The binder covers a stretch of β-strands and adjoining loops on an RNase H type-1 domain-containing protein from an unclassified Curtobacterium. Leucine and valine side chains make part of this surface oily, while serines and acidic residues offer polar partners.

Target sequence: MTLLDGILWVEVDDRHWEGSSGQVLVGIVSWEDGYAVRSTGGEVRGTHSTLDSAKAQLEGWIRWLDSNSTR

The starting design is a helical minibinder of 85 residues: SFFDENLSPSVRIRVRHLIRTGRAAVRRARRRGRERGGTGAELRRTRRVEENMVRAVRRIITRIARANGYSTRVVDREVRLELLN

Modelled complex:
């Protein structure tokens, strides 16, 4: 059970994006004065100048988790 | 359709996971809209999420098909049926 192709992102409004994997909301990005990414459990936090880099931070963490749980 | 007869088992599992993920996200958006009163504005926001999800999933399925040598003709209606019903 591999997280293939990363996280499925959806814009929920002009300032918020939700990232999902399976049945689980794994994190959000919110825009205020920059793009802040946070995982649902609080493991990931970051501020980025682009939406793509904010998404990439969470996606990298999810890939890391998948690698470590698969062994 | 694209989802069933021409895909290897491993690709089919990937596509099913994607569809399940998208459905869950749509259900969350619909629930949020109802919790916020089900107004015309909330309904429009929910419809926007639905359309964005259809577009995102269609794009990913096309990428998967191309990478695995399958036809990249992905019918918008089929994606809508899988995600929104």
């Amino acid at each position: 059970m591999t997280l293939l192709d990363g996280i499925l992102w959806v814009e929920v409004d002009d300032r918020h994006w939700e990232g999902s994997s399976g049945q689980v909301l794994v994190g959000i990005v919110s825009w205020e004065d920059g793009y802040a990414v946070r995982s649902t459990g609080g493991e990931v936090r970051g501020t980025h100048s682009t939406l793509d880099s904010a998404k990439a931070q969470l996606e990298g963490w999810i890939r890391w988790l998948d690698s470590n749980s698969t062994r | 359709s694209f989802f069933d007869e021409n895909l290897s088992p491993s690709v089919r599992i990937r596509v099913r996971h994607l569809i399940r993920t998208g459905r869950a996200a749509v259900r969350r958006a619909r629930r949020r809209g109802r919790e916020r009163g089900g107004t015309g504005a909330e309904l429009r926001r929910t419809r926007r999420v639905e359309e964005n999800m259809v577009r995102a999933v269609r794009r990913i399925i096309t990428r998967i098909a191309r990478a695995n040598g399958y036809s990249t003709r992905v019918v918008d209606r089929e994606v809508r049926l899988e995600l929104l019903n």

Every structure and binding effect described here is a computed prediction, and none has been measured.

At the start, the binder's helix 2 lays Leu18 and Thr21 against target Leu8, with Arg28 reaching target Ser20 and Arg32 reaching target Glu18. From helix 3, Val49, Met53 and Val57 cover the target's Leu8, Val10 and Val12. Each variant makes one change to the running best, which is initially this design.

## Lysine at 60

Is changing isoleucine 60 to lysine likely to hurt the interaction with the target? No, it is predicted to help greatly, and this variant becomes the running best.

On helix 3, Ile60 only grazes target Leu8, whereas lysine rests against it. Elsewhere, binder Arg28 gains a salt bridge to target Glu18, and binder Leu18 leaves target Leu8. A flexible chain may fit here better than a stiff, branched one, so the gain need not come from charge.

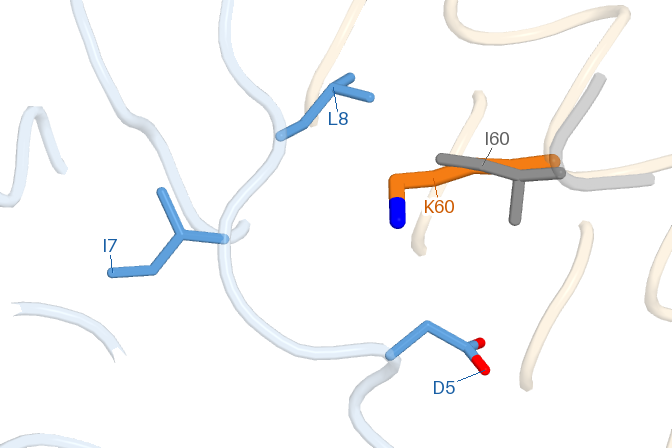
Isoleucine 60 (gray) to lysine (orange), with target Asp5, Ile7 and Leu8 in blue. The close-ups each come from a single predicted structure, whose polar contacts are dashed; only those that persist from model to model count as bonds in the text.

## Methionine at 25

How does changing alanine 25 to methionine alter the way the binder recognises the target? Predicted recognition worsens, so alanine stays.

Ala25, on helix 2, just brushes target Ser20. Methionine presses on the target's Leu8, Trp9, Val10 and Ser20, but binder Arg48 loses its salt bridge to target Glu11, and binder Val57 loses target Leu8. The added bulk may push helix 3 out of place.

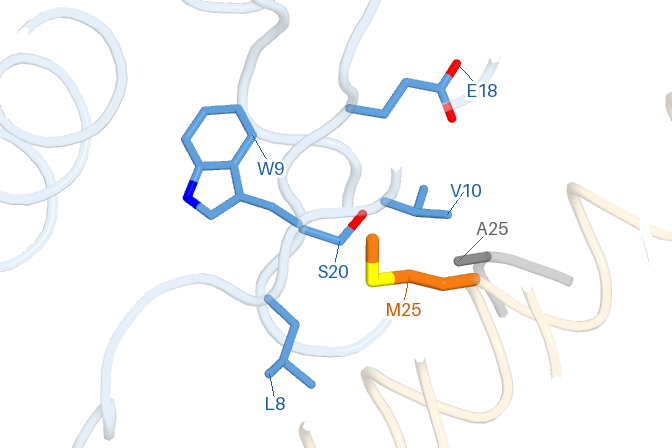
Alanine 25 to methionine, with target Leu8, Trp9, Val10, Glu18 and Ser20.

## Asparagine at 20

Does the arginine 20 to asparagine variant bind more tightly or more loosely than the running best? Neither: it is predicted to bind about as well, and is not kept.

From helix 2, arginine skims target Gly22, and asparagine skims Gly22 and Gln23. There seems to be little contact to lose.

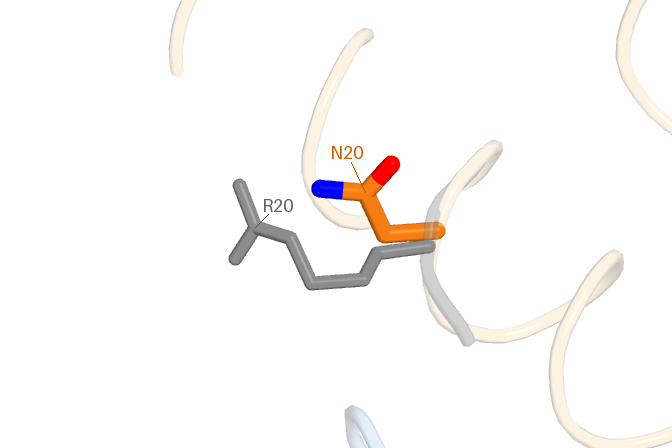
Arginine 20 to asparagine, with no target residue near enough to draw.

## Tyrosine at 14

What happens to binding if we change arginine 14 to tyrosine? It is predicted to get much weaker, so arginine stays.

In the running best, Arg14 on helix 2 lies against target Asp5 and forms a salt bridge with it. The tyrosine variant cannot be placed reliably on the target. A neutral ring cannot replace that charge pairing, which may explain the loss.

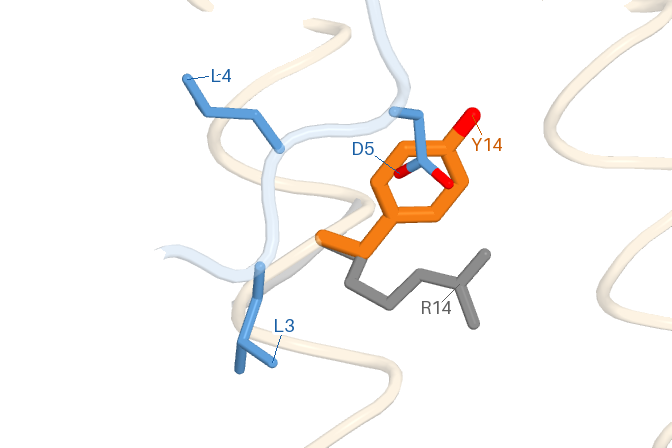
Arginine 14 to tyrosine, overlaid on the earlier design's pose, with target Leu3, Leu4 and Asp5.

## Histidine at 48

What happens when the binder carries a change of arginine 48 to histidine? Modelled binding deteriorates, and the change is dropped.

Arg48 on helix 3 forms salt bridges with target Glu11 and Asp14. Histidine, shorter and mostly uncharged, scarcely reaches target Glu11 and Val12. The bridge from binder Arg28 to target Glu18 also disappears, so lost charge pairing is the likely cost.

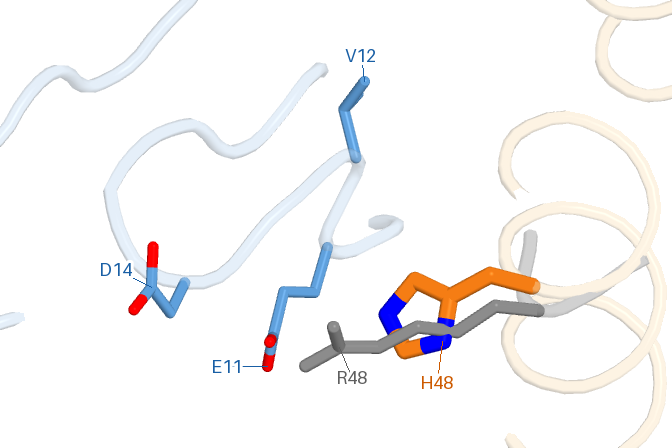
Arginine 48 to histidine, beside target Glu11, Val12 and Asp14.

## Leucine at 28

Would changing arginine 28 to leucine hurt the interaction? Yes, it is expected to hurt badly, and the running best stands.

Arg28 on helix 2 pairs with the target's Glu18, hydrogen-bonds to its Ser20 and leans on its Leu25. With leucine, no dependable bound arrangement emerges. Leucine can offer oily contact, but the missing polar interactions probably matter more.

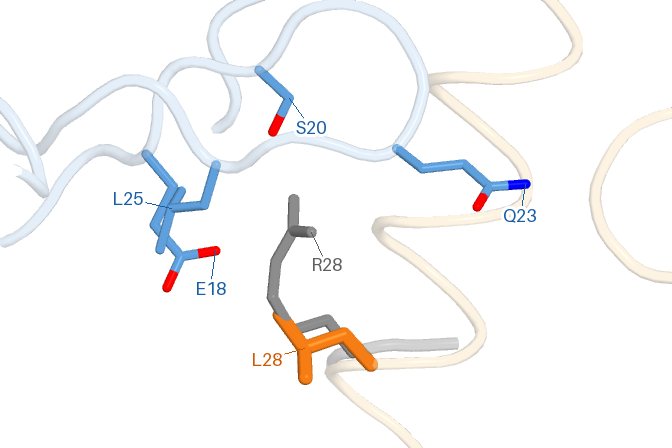
Arginine 28 to leucine, overlaid on the earlier design's pose, with target Glu18, Ser20, Gln23 and Leu25.

## Aspartate at 60

How does changing lysine 60 to aspartate affect recognition of the target? Computed recognition worsens sharply, so lysine remains.

Lys60 rests on target Leu8, while the aspartate variant's position on the target is uncertain. A short, negatively charged side chain plausibly suits neither that oily leucine nor the target's nearby Asp5, which would repel it.

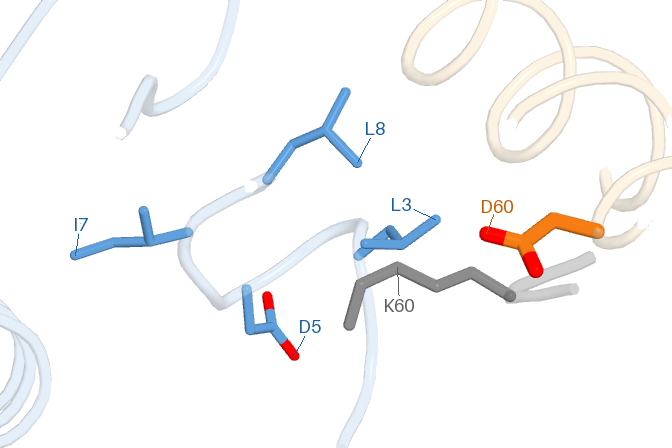
Lysine 60 to aspartate, with target Leu3, Asp5, Ile7 and Leu8.

## Glutamate at 59

Does the arginine 59 to glutamate variant hold the target more tightly or more loosely? Its predicted hold is about the same, and arginine is retained.

Neither side chain keeps up a contact with the target from this helix 3 position. That is probably why a negative charge is tolerated here, right next to position 60.

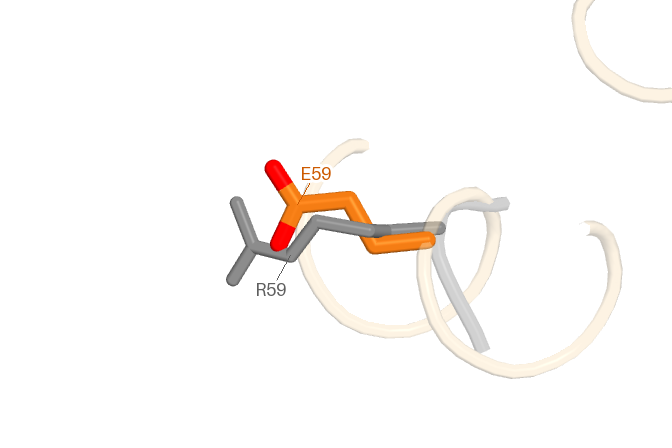
Arginine 59 to glutamate, with no target residue close enough to show.

## Leucine at 13

What happens if we go with isoleucine 13 to leucine? Predicted binding is roughly unchanged, so the running best stays.

Ile13 on helix 2 has no lasting contact with the target, whereas leucine settles against target Leu4. This touch lies at the edge of the site and appears to add little.

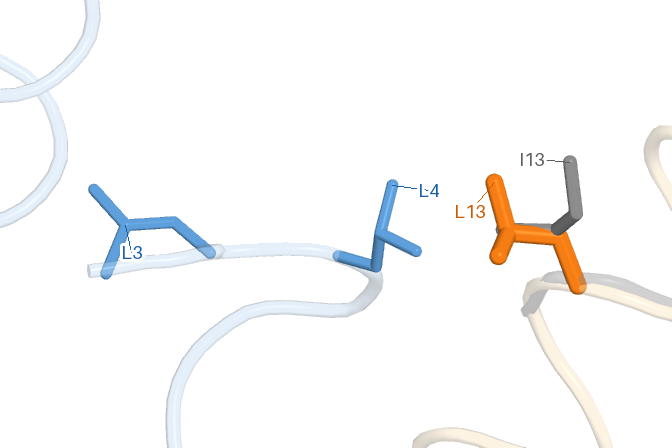
Isoleucine 13 to leucine, near target Leu3 and Leu4.

## Isoleucine at 28

How does binding fare when the binder carries arginine 28 to isoleucine? It is predicted to deteriorate greatly, and arginine stays.

Arginine's contacts with target Glu18, Ser20 and Leu25 give way to a complex too uncertain to interpret. Isoleucine and leucine fare alike, which suggests that this spot needs reach, positive charge or hydrogen bonding that neither supplies.

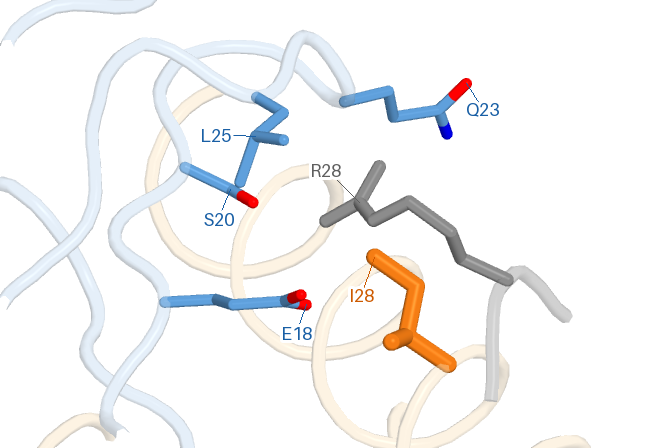
Arginine 28 to isoleucine, with target Glu18, Ser20, Gln23 and Leu25.

## Valine at 53

Is changing methionine 53 to valine likely to harm the interaction? No, the prediction is a large improvement. Val53 joins Lys60 in the new running best.

Met53 on helix 3 spans target Leu8 and Val10. Valine keeps the Val10 contact, and binder Ala56 now meets target Leu8. The smaller side chain may let the helix sit closer to the strand while keeping the contact hydrophobic.

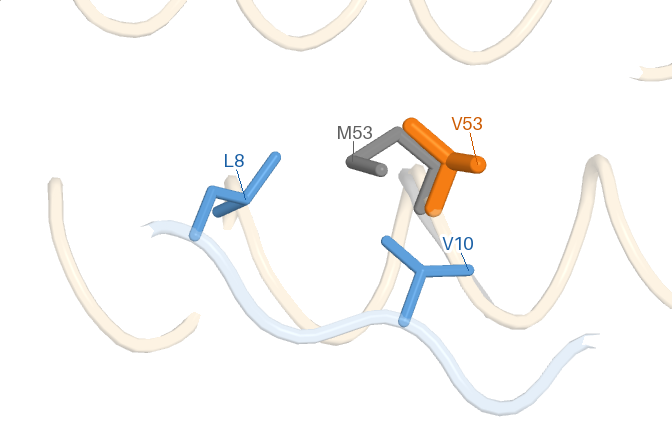
Methionine 53 to valine, beside target Leu8 and Val10.

## Lysine at 20

How does changing arginine 20 to lysine alter recognition? Modelled recognition is essentially unchanged, and the change is not carried forward.

Lysine keeps the positive charge and trades arginine's faint touch on target Gly22 for firmer contact with target Gln23. That loop contact seems to be worth little.

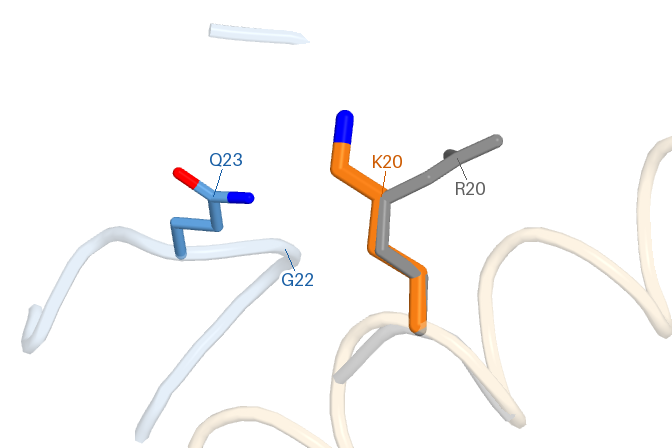
Arginine 20 to lysine, with target Gly22 and Gln23.

## Asparagine at 20, alongside Val53

With Val53 in place, does the arginine 20 to asparagine variant bind more tightly or more loosely? Neither, according to the prediction, so arginine remains.

As before, a glancing contact with target Gly22 becomes a glancing contact with Gly22 and Gln23. Position 20 appears tolerant in both backgrounds.

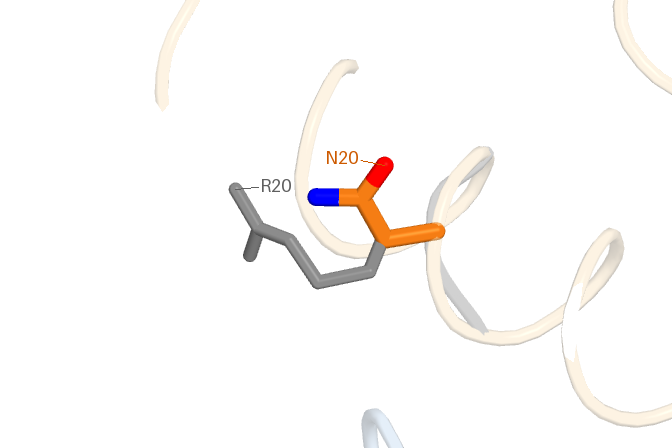
Arginine 20 to asparagine, with no target residue within drawing distance.

## Methionine at 32

What happens to binding if we change arginine 32 to methionine? Very little is predicted to happen, and the running best stands.

Arg32 on helix 2 forms a salt bridge with target Glu18, while methionine finds no steady partner. Binder Arg28, meanwhile, gains contact with target Leu25. That may offset the loss, or the bridge may be dispensable because Arg28 also pairs with Glu18.

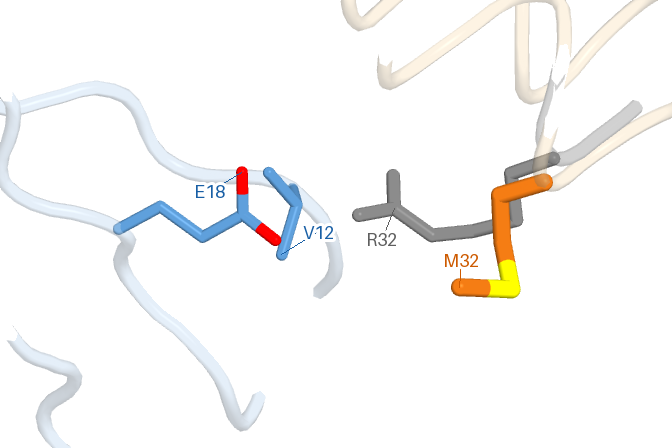
Arginine 32 to methionine, with target Val12 and Glu18.

## Histidine at 64

What becomes of binding when the binder carries isoleucine 64 to histidine? It is expected to stay level, so isoleucine is kept.

Ile64 on helix 3 hardly meets target Asp5, whereas histidine lies against it and forms a hydrogen bond. Such a bond replaces ones made with water, which may leave little net gain.

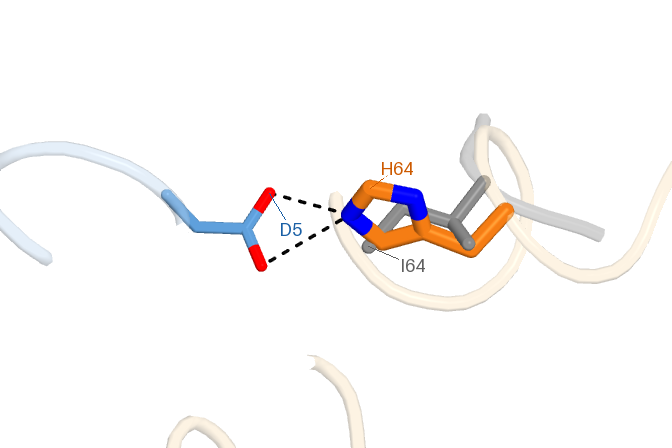
Isoleucine 64 to histidine, next to target Asp5.

## Alanine at 60

Is changing lysine 60 to alanine likely to hurt the interaction? No, the computed interaction stays about the same, and lysine remains in the running best.

Here Lys60 rests on target Leu8 and hydrogen-bonds to the backbone of target Asp5. Alanine merely grazes Leu8, so lysine's charge and reach seem dispensable, at least alongside Val53. The earlier gain may owe more to removing isoleucine, and aspartate's penalty to its negative charge.

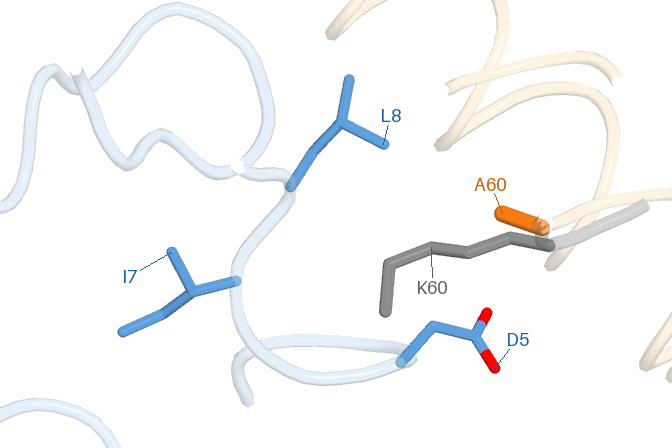
Lysine 60 to alanine, with target Asp5, Ile7 and Leu8.

## Leucine at 22

How does changing the binder's glycine 22 to leucine alter recognition? Predicted recognition becomes far worse, and glycine stays.

This helix 2 glycine makes only light contact with target Leu8, and the leucine variant yields no trustworthy placement. There may be no room for a large side chain, though the contacts alone do not establish that.

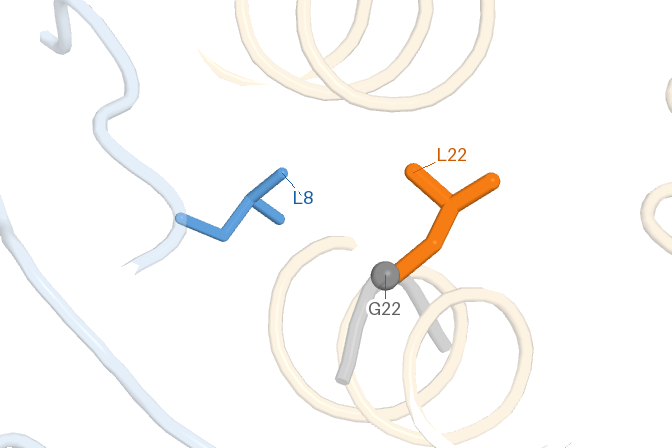
Binder glycine 22 to leucine, overlaid on the earlier design's pose, with target Leu8.

## What the target wants

The best design overall combines isoleucine 60 to lysine with methionine 53 to valine. It is predicted to bind far better than the start, and its interface is modelled with confidence.

Final sequence: SFFDENLSPSVRIRVRHLIRTGRAAVRRARRRGRERGGTGAELRRTRRVEENVVRAVRRKITRIARANGYSTRVVDREVRLELLN

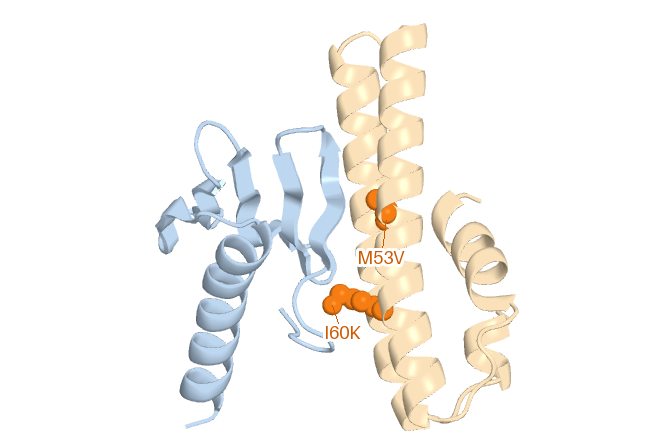
The whole final complex, with the target pale blue, the binder pale orange and the side chains that differ from the start as orange spheres.

The predictions favor compact hydrophobic side chains over the target's Leu8, Val10 and Val12, supplied by binder Val49, Val53, Ala56 and Val57. Polar contacts surround them: binder His17 hydrogen-bonds to target Ser21, while binder Thr21 and Asn52 bond to the backbone of target Gly22 and Glu11, respectively.

They also favor keeping the binder's arginines at 14, facing target Asp5, and at 28, facing target Glu18 and Ser20. Arginine is preferred to histidine at 48, although its salt bridges are not among the final design's contacts. Binder position 60 accepts lysine or alanine, and positions 13, 20, 32, 59 and 64 are indifferent to the changes tried.

On the binder, the predictions argue against bulk at 22 and 25, tyrosine at 14, oily replacements at 28, and aspartate or isoleucine at 60. Extra contact alone is a poor guide, since a smaller side chain can fare better, perhaps by letting its neighbours settle onto the target.